Q: The target is a peptidylprolyl isomerase from Pseudoteredinibacter: MNLGRSLVKQVSMQTGLGELIFELYPNKAPKTVANFLRYVESKRFNGSDFFRIVTEAHPQTEDPVKIETIQGGLNIDHPNLLESIGHEPTTETGLHHRRGSLSMARYQVGSANGSFFICFRDEPALDFAGARQPDGQGFAVFGQLVDGYPVLDALYARAERDEYLTTPIAIEQVSVLHAP

The starting minibinder is: GRTLEEKLADLRRLKRKIKDWIMMKVPLDRLERVFDEFIELQEEIGVDEEIIEAYREGFEKVRRERLEEAARQ

Modelled complex:
């Protein structure tokens, strides 16, 4: 009996385009999941948005590898940001960037806090030793989309000429789902 | 013709982009082009010149810091 331990948690993200349901892995990425749940339980994501969509069509000249991701949450300097967290690379967690993976945006290692992204497709370049981030440490996967793939497709379809959206898509509410 | 509301939305987009690009160390020539677009849009909207100048001064600090880092190389 695993009293007091959970292998997974689920969250519902209600967006302007519909609901996304993610599975989170606290036993694999404990720091990252705990950080994300801090934002969820304190309602800090409520009223945030998806503000950046990267596609193959966008110039990504600062990086040699193209990716397709949908980024949201709280942008830099947002007053509701909490302290940053230590980095949990994919080699440590055993989680990898696949279509629907939920992962932390960051600048340097240790800067992740309130911004996350969803992979539109498999993105091995975002894993540890992947070429997307020059420091070689990749990005911290901590969850997976398990329902709402039509909503993910609708988010992707809202891509604009620039990666940064003039019409961000609302994140109306994020809440923990309690298993029956 | 863009409406004022559309221009303000675009201004917010550019501000987010510039902040991220500074942190990402995007090459200065690309960053300057986006910054110029931001300033031109502010002028088009009619933003107070003192506010525009404050943004210019902040960007000059970024440019200066990058040149100083390169000189220490």
């Amino acid at each position: 009996m695993n009293l007091g331990r959970s292998l997974v948690k689920q969250v519902s993200m209600q967006t302007g385009l519909g609901e996304l349901i993610f599975e989170l892995y606290p036993n694999k990425a404990p720091k990252t999941v705990a950080n994300f749940l801090r934002y969820v339980e304190s309602k800090r994501f409520n009223g945030s948005d998806f503000f950046r969509i990267v596609t193959e069509a966008h110039p990504q000249t600062e990086d040699p590898v193209k990716i397709e991701t949908i980024q949201g949450g709280l942008n830099i300097d947002h007053p509701n940001l909490l302290e940053s967290i230590g980095h949990e690379p994919t080699t440590e967690t055993g989680l990898h960037h696949r279509r629907g993976s939920l992962s932390m945006a960051r600048y340097q290692v240790g800067s992740a806090n309130g911004s996350f992204f969803i992979c539109f497709r498999d993105e091995p370049a975002l894993d540890f030793a992947g070429a997307r981030q020059p420091d070689g440490q990749g990005f911290a996967v901590f969850g997976q989309l398990v329902d709402g793939y039509p909503v993910l497709d609708a988010l992707y379809a809202r891509a604009e000429r620039d990666e940064y959206l003039t019409t961000p898509i609302a994140i109306e509410q994020v809440s923990v789902l309690h298993a029956p | 013709g863009r409406t004022l509301e559309e221009k303000l939305a675009d201004l917010r987009r550019l501000k987010r982009k510039i902040k991220d690009w500074i942190m990402m160390k995007v090459p200065l020539d690309r960053l300057e082009r986006v910054f110029d677009e931001f300033i031109e849009l502010q002028e088009e909207i009619g933003v107070d010149e003192e506010i525009i100048e404050a943004y210019r001064e902040g960007f000059e600090k970024v440019r200066r810091e990058r040149l100083e880092e390169a000189a220490r190389q």

A: The structures and binding effects here, however plausible, are only predictions and not measurements.

Q: Evaluate R30H: is it predicted to bind better, worse or equally well?

A: Far worse. The binder's Arg30, on helix 2, hydrogen-bonds to the target's Thr61 and forms a salt bridge with Glu62. The variant has no reliable placement, perhaps because histidine is shorter and mostly uncharged. The starting design remains the parent, the best so far.

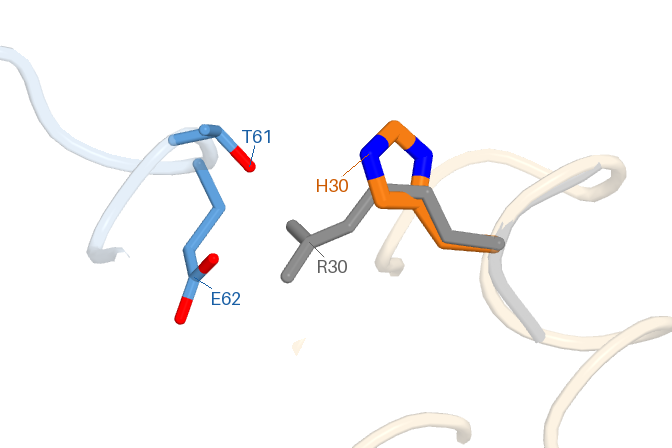
R30H overlaid on the parent's pose near Thr61 and Glu62, with the old side chain gray, the new orange and target residues blue. Here and below, any dashes link polar atoms that lie close in one sampled model; the discussion ignores those that don't recur across predictions.

Q: True or false: with M24Y/R30K, predicted binding falls below the parent's.

A: False; it improves, and this becomes the parent. Tyr24, on helix 1, rests against the target's Tyr107 as methionine did, possibly adding aromatic contact. Lys30 keeps the Glu62 salt bridge, though the Thr61 bond is absent here. Neither swap can be credited separately.

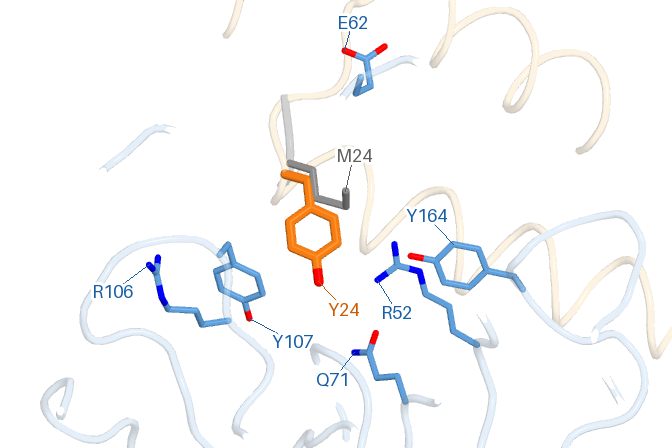
M24Y beside the target's Tyr107.

Q: What does A9N/R13K/D20T do to the modelled strength of the complex?

A: Weakens it greatly, leaving no trustworthy pose. On helix 1, Ala9 only grazes the target's Thr166, but Arg13 pairs with Asp162 and lies along Tyr164, Leu165 and Thr166, while the binder's Asp20 hydrogen-bonds to Tyr164. Disturbing those two is the likelier cause.

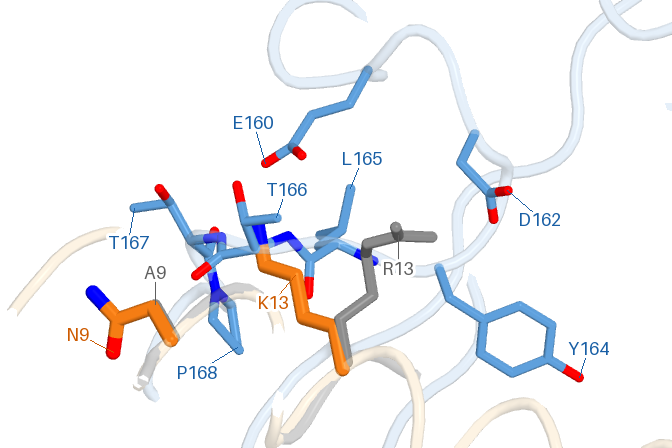
R13K and A9N overlaid on the parent's pose near the target's Asp162 and Thr166.

Q: Is R13Y/K19Y/K30L predicted to be a stronger binder?

A: No, much weaker, with no dependable placement. Tyrosine and leucine cannot replace the salt bridges to the target's Asp162 and Glu62, which may explain it. The swap at 19, where helix 1 meets the target's Ile76, cannot be judged separately.

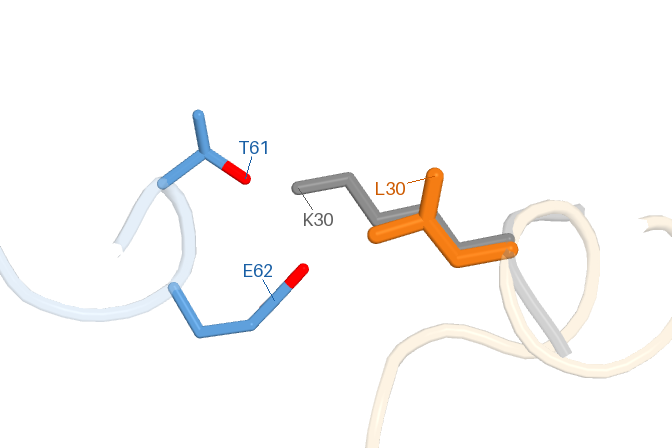
K30L overlaid on the parent's pose near the target's Thr61 and Glu62.

Q: Would G1M tighten or loosen the predicted grip?

A: Neither, likely. Neither residue at the binder's N-terminus touches the target consistently. The parent stays.

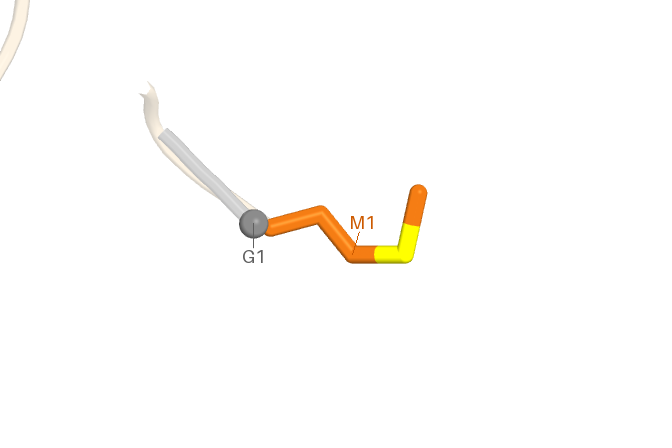
G1M, with no target residue close enough to draw.

Q: Evaluate R13M/R16K/D20R: better, worse or equivalent in the predictions?

A: Far worse, and the model cannot settle on a pose. The binder's Arg16 pairs with the target's Asp49 and leans on Phe51. Lysine keeps that charge but lacks arginine's flat tip. Meanwhile position 13 loses its charge and 20 reverses its own, so any swap could be responsible.

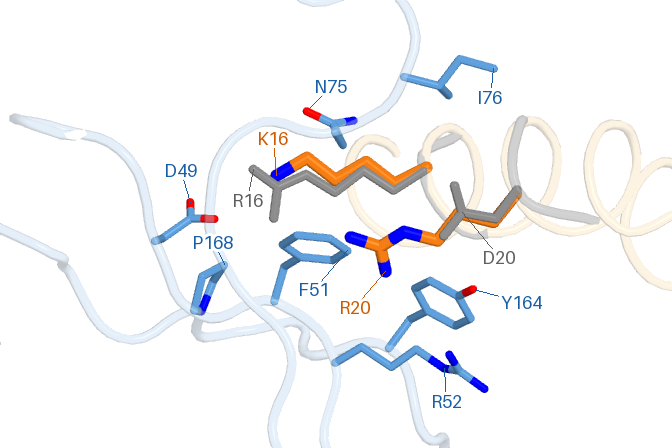
D20R and R16K overlaid on the parent's pose near the target's Asp49, Phe51 and Tyr164.

Q: True or false: R13L/K19R/K25E is expected to bind less well than the parent.

A: True, far less well, with no reliable pose. Leucine at 13 cannot pair with the target's Asp162, a plausible cause. Still, the residue facing Ile76 changes too, as does the binder's Lys25, a loop residue without lasting target contact.

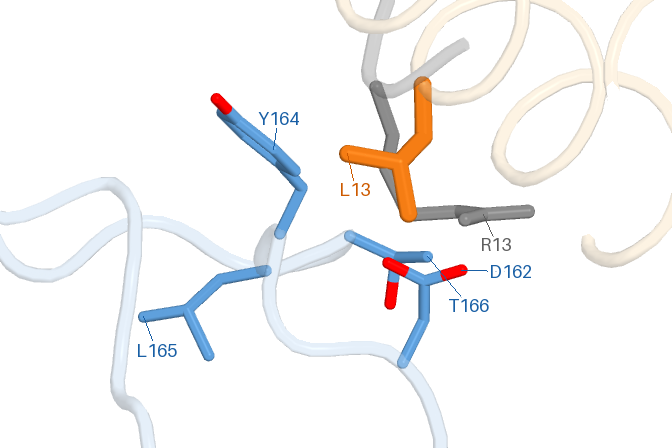
R13L near the target's Asp162, Tyr164, Leu165 and Thr166.

Q: What does K17F/W21F do to the complex's predicted strength?

A: Weakens it sharply, leaving its placement uncertain. The binder's Lys17 lies against the target's Tyr164 and forms a salt bridge with Asp162, which phenylalanine cannot do. Trp21 only brushes Tyr164, though shrinking it could also matter.

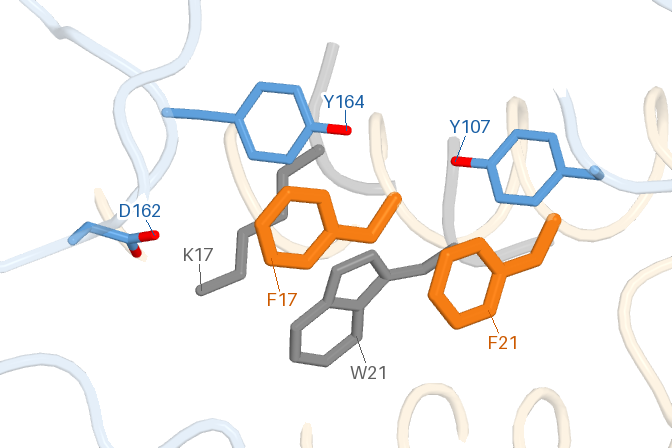
K17F and W21F near the target's Tyr107, Asp162 and Tyr164.

Q: Is A9I/K17M/Y24F a stronger binder in the model?

A: No, far weaker, without a credible pose. Position 9 has little contact to lose, and Phe24 retains a ring for the target's Tyr107. Methionine resembles lysine in shape but is neutral, again suggesting that Asp162 needs a positive partner at 17.

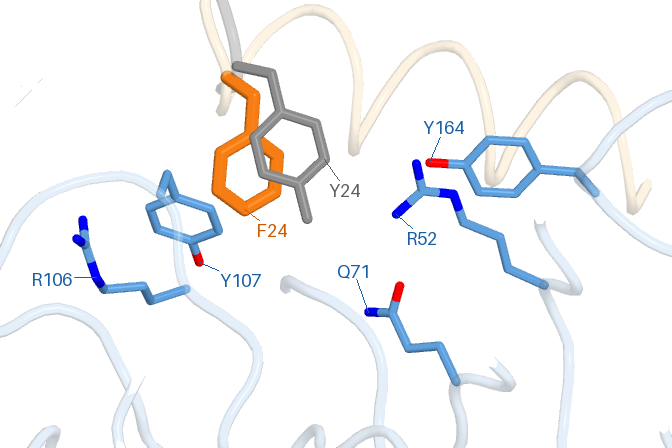
Y24F overlaid on the parent's pose near the target's Tyr107.

Q: Would R16N/D20N tighten or loosen the modelled grip?

A: Loosen it. Both asparagines hydrogen-bond to the target's Asn75, but position 16 gives up Asp49 and Phe51, and position 20 touches Tyr164 without bonding to it. The new bonds apparently do not repay those losses.

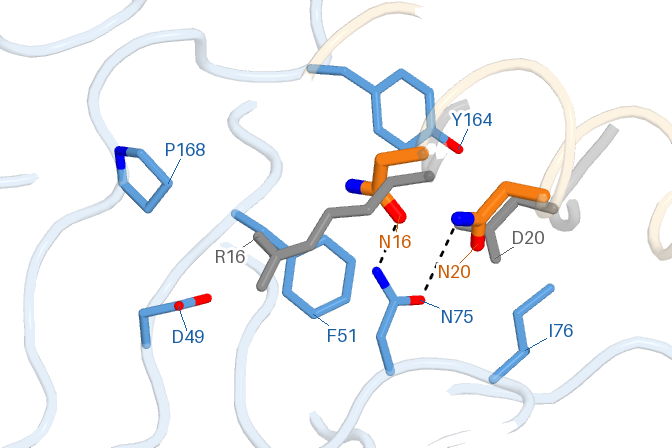
R16N and D20N near the target's Asp49, Phe51, Asn75 and Tyr164.

Q: Evaluate A9E/R16K/K30N: is predicted binding better, worse or equivalent?

A: Far worse, with no convincing placement. Asn30 cannot form the salt bridge to the target's Glu62, Lys16 may fit Asp49 and Phe51 less well than arginine, and Glu9 adds negative charge near Thr166. Their effects cannot be separated.

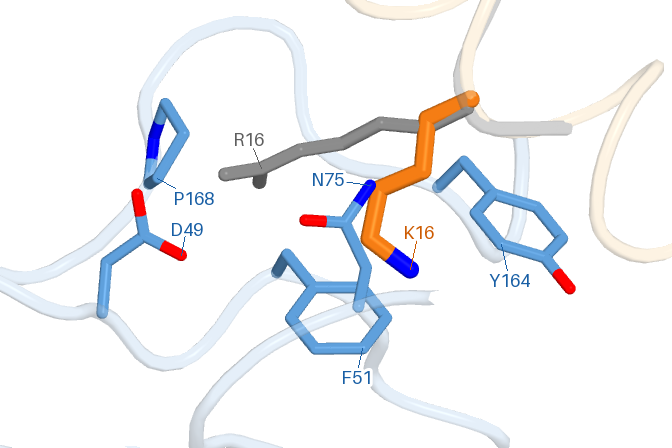
R16K overlaid on the parent's pose near the target's Asp49 and Phe51.

Q: True or false: K19M lowers predicted binding.

A: False; it binds better and becomes the parent. Both side chains touch the target's Ile76, but uncharged methionine probably suits that greasy surface better. The binder's Asp20 also gains contact with Tyr107.

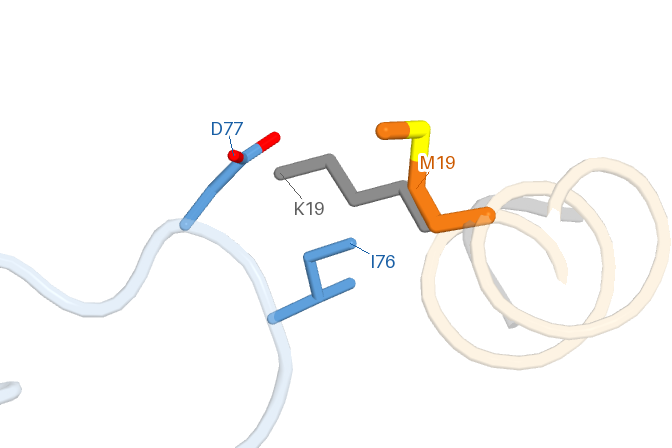
K19M beside the target's Ile76 and Asp77.

Q: What does D20S/K30I do to the computed strength of the complex?

A: Weakens it greatly, and the binder shifts. In the parent, Asp20 hydrogen-bonds to the target's Tyr107 and Tyr164, while Lys30 holds Thr61 and Glu62. Now Ser20 grazes Pro150, Ile30 meets Gln144 and Val146, and the binder's Met19 and Pro27 leave Ile76 and Glu62. Those polar links probably help position the binder.

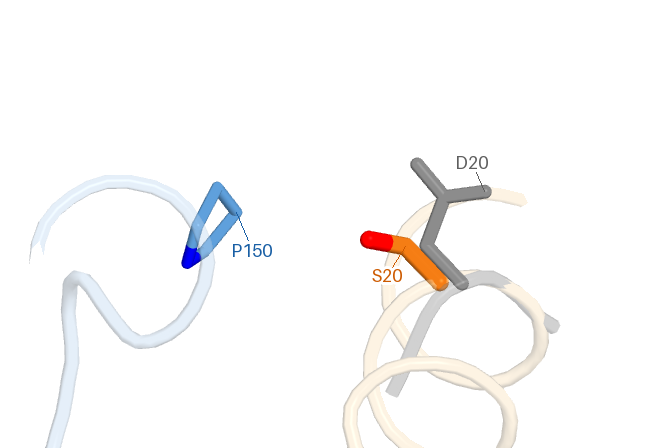
D20S near the target's Pro150, with the parent overlaid on the new pose.

Q: Is D10E expected to be a stronger binder?

A: No, it binds about as well, so the parent stays. Either acid at this helix 1 position only skims the target's Thr166.

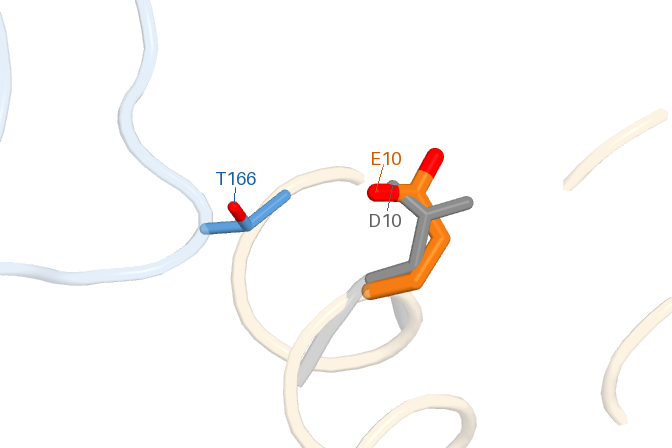
D10E beside the target's Thr166.

Q: Would G1M/R12K/M19L tighten or loosen the predicted grip?

A: Tighten it, making this the parent. Leu19 touches the target's Asp77 as well as Ile76, and Lys12 brushes Asp49. The binder's Lys15 gains a salt bridge to Asp77, while Arg13 loses some contact with Asp162 but keeps their salt bridge. Met1 stays clear of the target. Leucine is a plausible contributor, but is not tested alone.

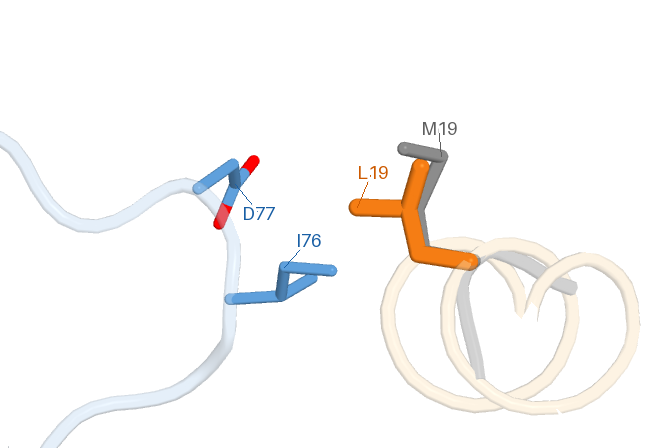
M19L beside the target's Ile76 and Asp77.

Q: Evaluate R13Y/L19A: better, worse or equivalent as modelled?

A: Far worse, and the pose moves. Tyr13 touches the target's Asp162 and Tyr164 but loses the salt bridge, along with Leu165 and Thr166. Little Ala19 hardly reaches Ile76, and the binder's Lys15 parts from Asp77. Both lost charge and lost bulk may contribute.

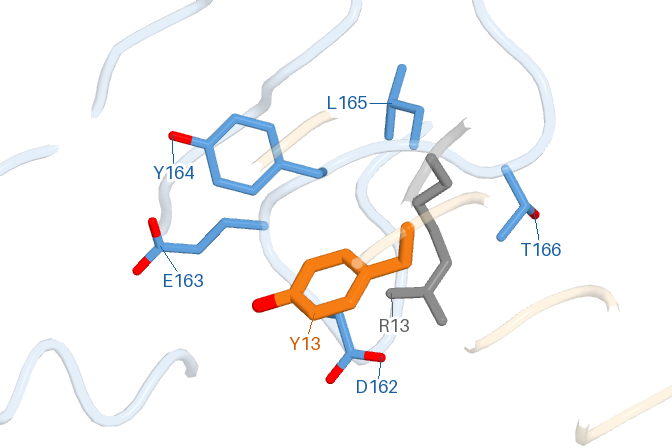
R13Y near the target's Asp162, Tyr164, Leu165 and Thr166.

Q: True or false: Y24A/V26I/P27V is predicted to bind less well than the parent.

A: False; it binds about as well, and the parent stays. Ala24 keeps only faint contact with the target's Tyr107, loop residues 26 and 27 still touch Glu62, and the binder's Arg13 regains closer contact with Asp162. The ring at 24 seems dispensable, unless the other changes compensate.

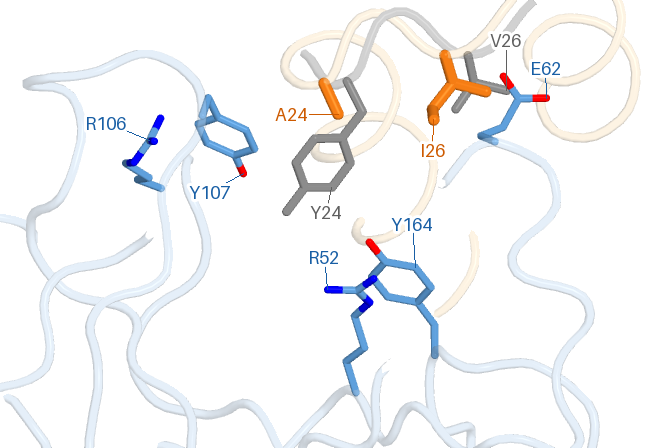
Y24A and V26I near the target's Tyr107 and Glu62.

Q: What does Y24Q/P27G/K61V do to the complex's predicted strength?

A: Nothing notable, so the parent stays. Gln24 still rests on the target's Tyr107, and Gly27 makes a backbone hydrogen bond to Glu62. The binder's position 61, on helix 3, has no persistent target contact either way.

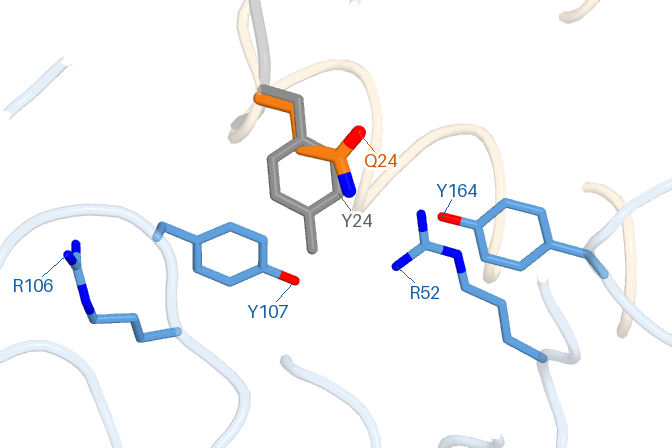
Y24Q beside the target's Tyr107.

Q: Which design is best overall?

A: The one carrying G1M/R12K/M19L/M24Y/R30K, predicted to bind far better than the start, with a confidently modelled interface: MRTLEEKLADLKRLKRKILDWIMYKVPLDKLERVFDEFIELQEEIGVDEEIIEAYREGFEKVRRERLEEAARQ

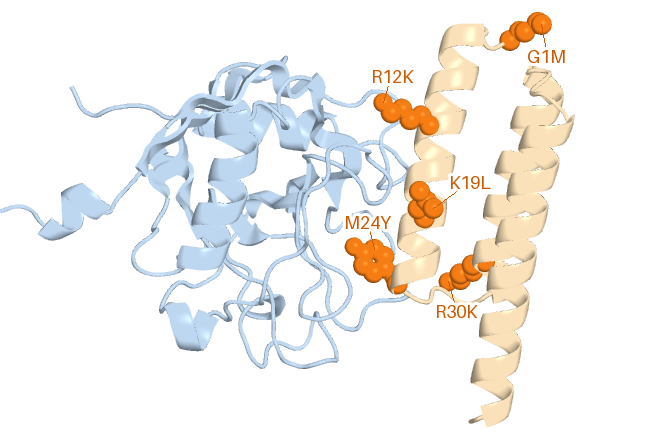
The final complex, with the target pale blue, the binder pale orange and side chains changed from the start as orange spheres.

Q: What does this target want from a binder?

A: The predictions favor positive side chains facing its acids: the binder's Arg13 and Lys17 at Asp162, Arg16 at Asp49 and Phe51, Lys15 at Asp77, and lysine or arginine at 30 for Glu62. They also favor the binder's Asp20 bonding to the target's Tyr107 and Tyr164, and leucine or methionine at 19 against Ile76, with the binder's Met23 touching both Ile76 and Tyr107. Binder positions 1, 10, 24, 26 and 27 appear more forgiving.

The models argue against removing the charges at 13, 16, 17, 20 or 30, and even lysine at 13 or 16 appears only in much weaker variants. Most of that evidence comes from combined swaps, so the overall pattern is firmer than the case for any one residue.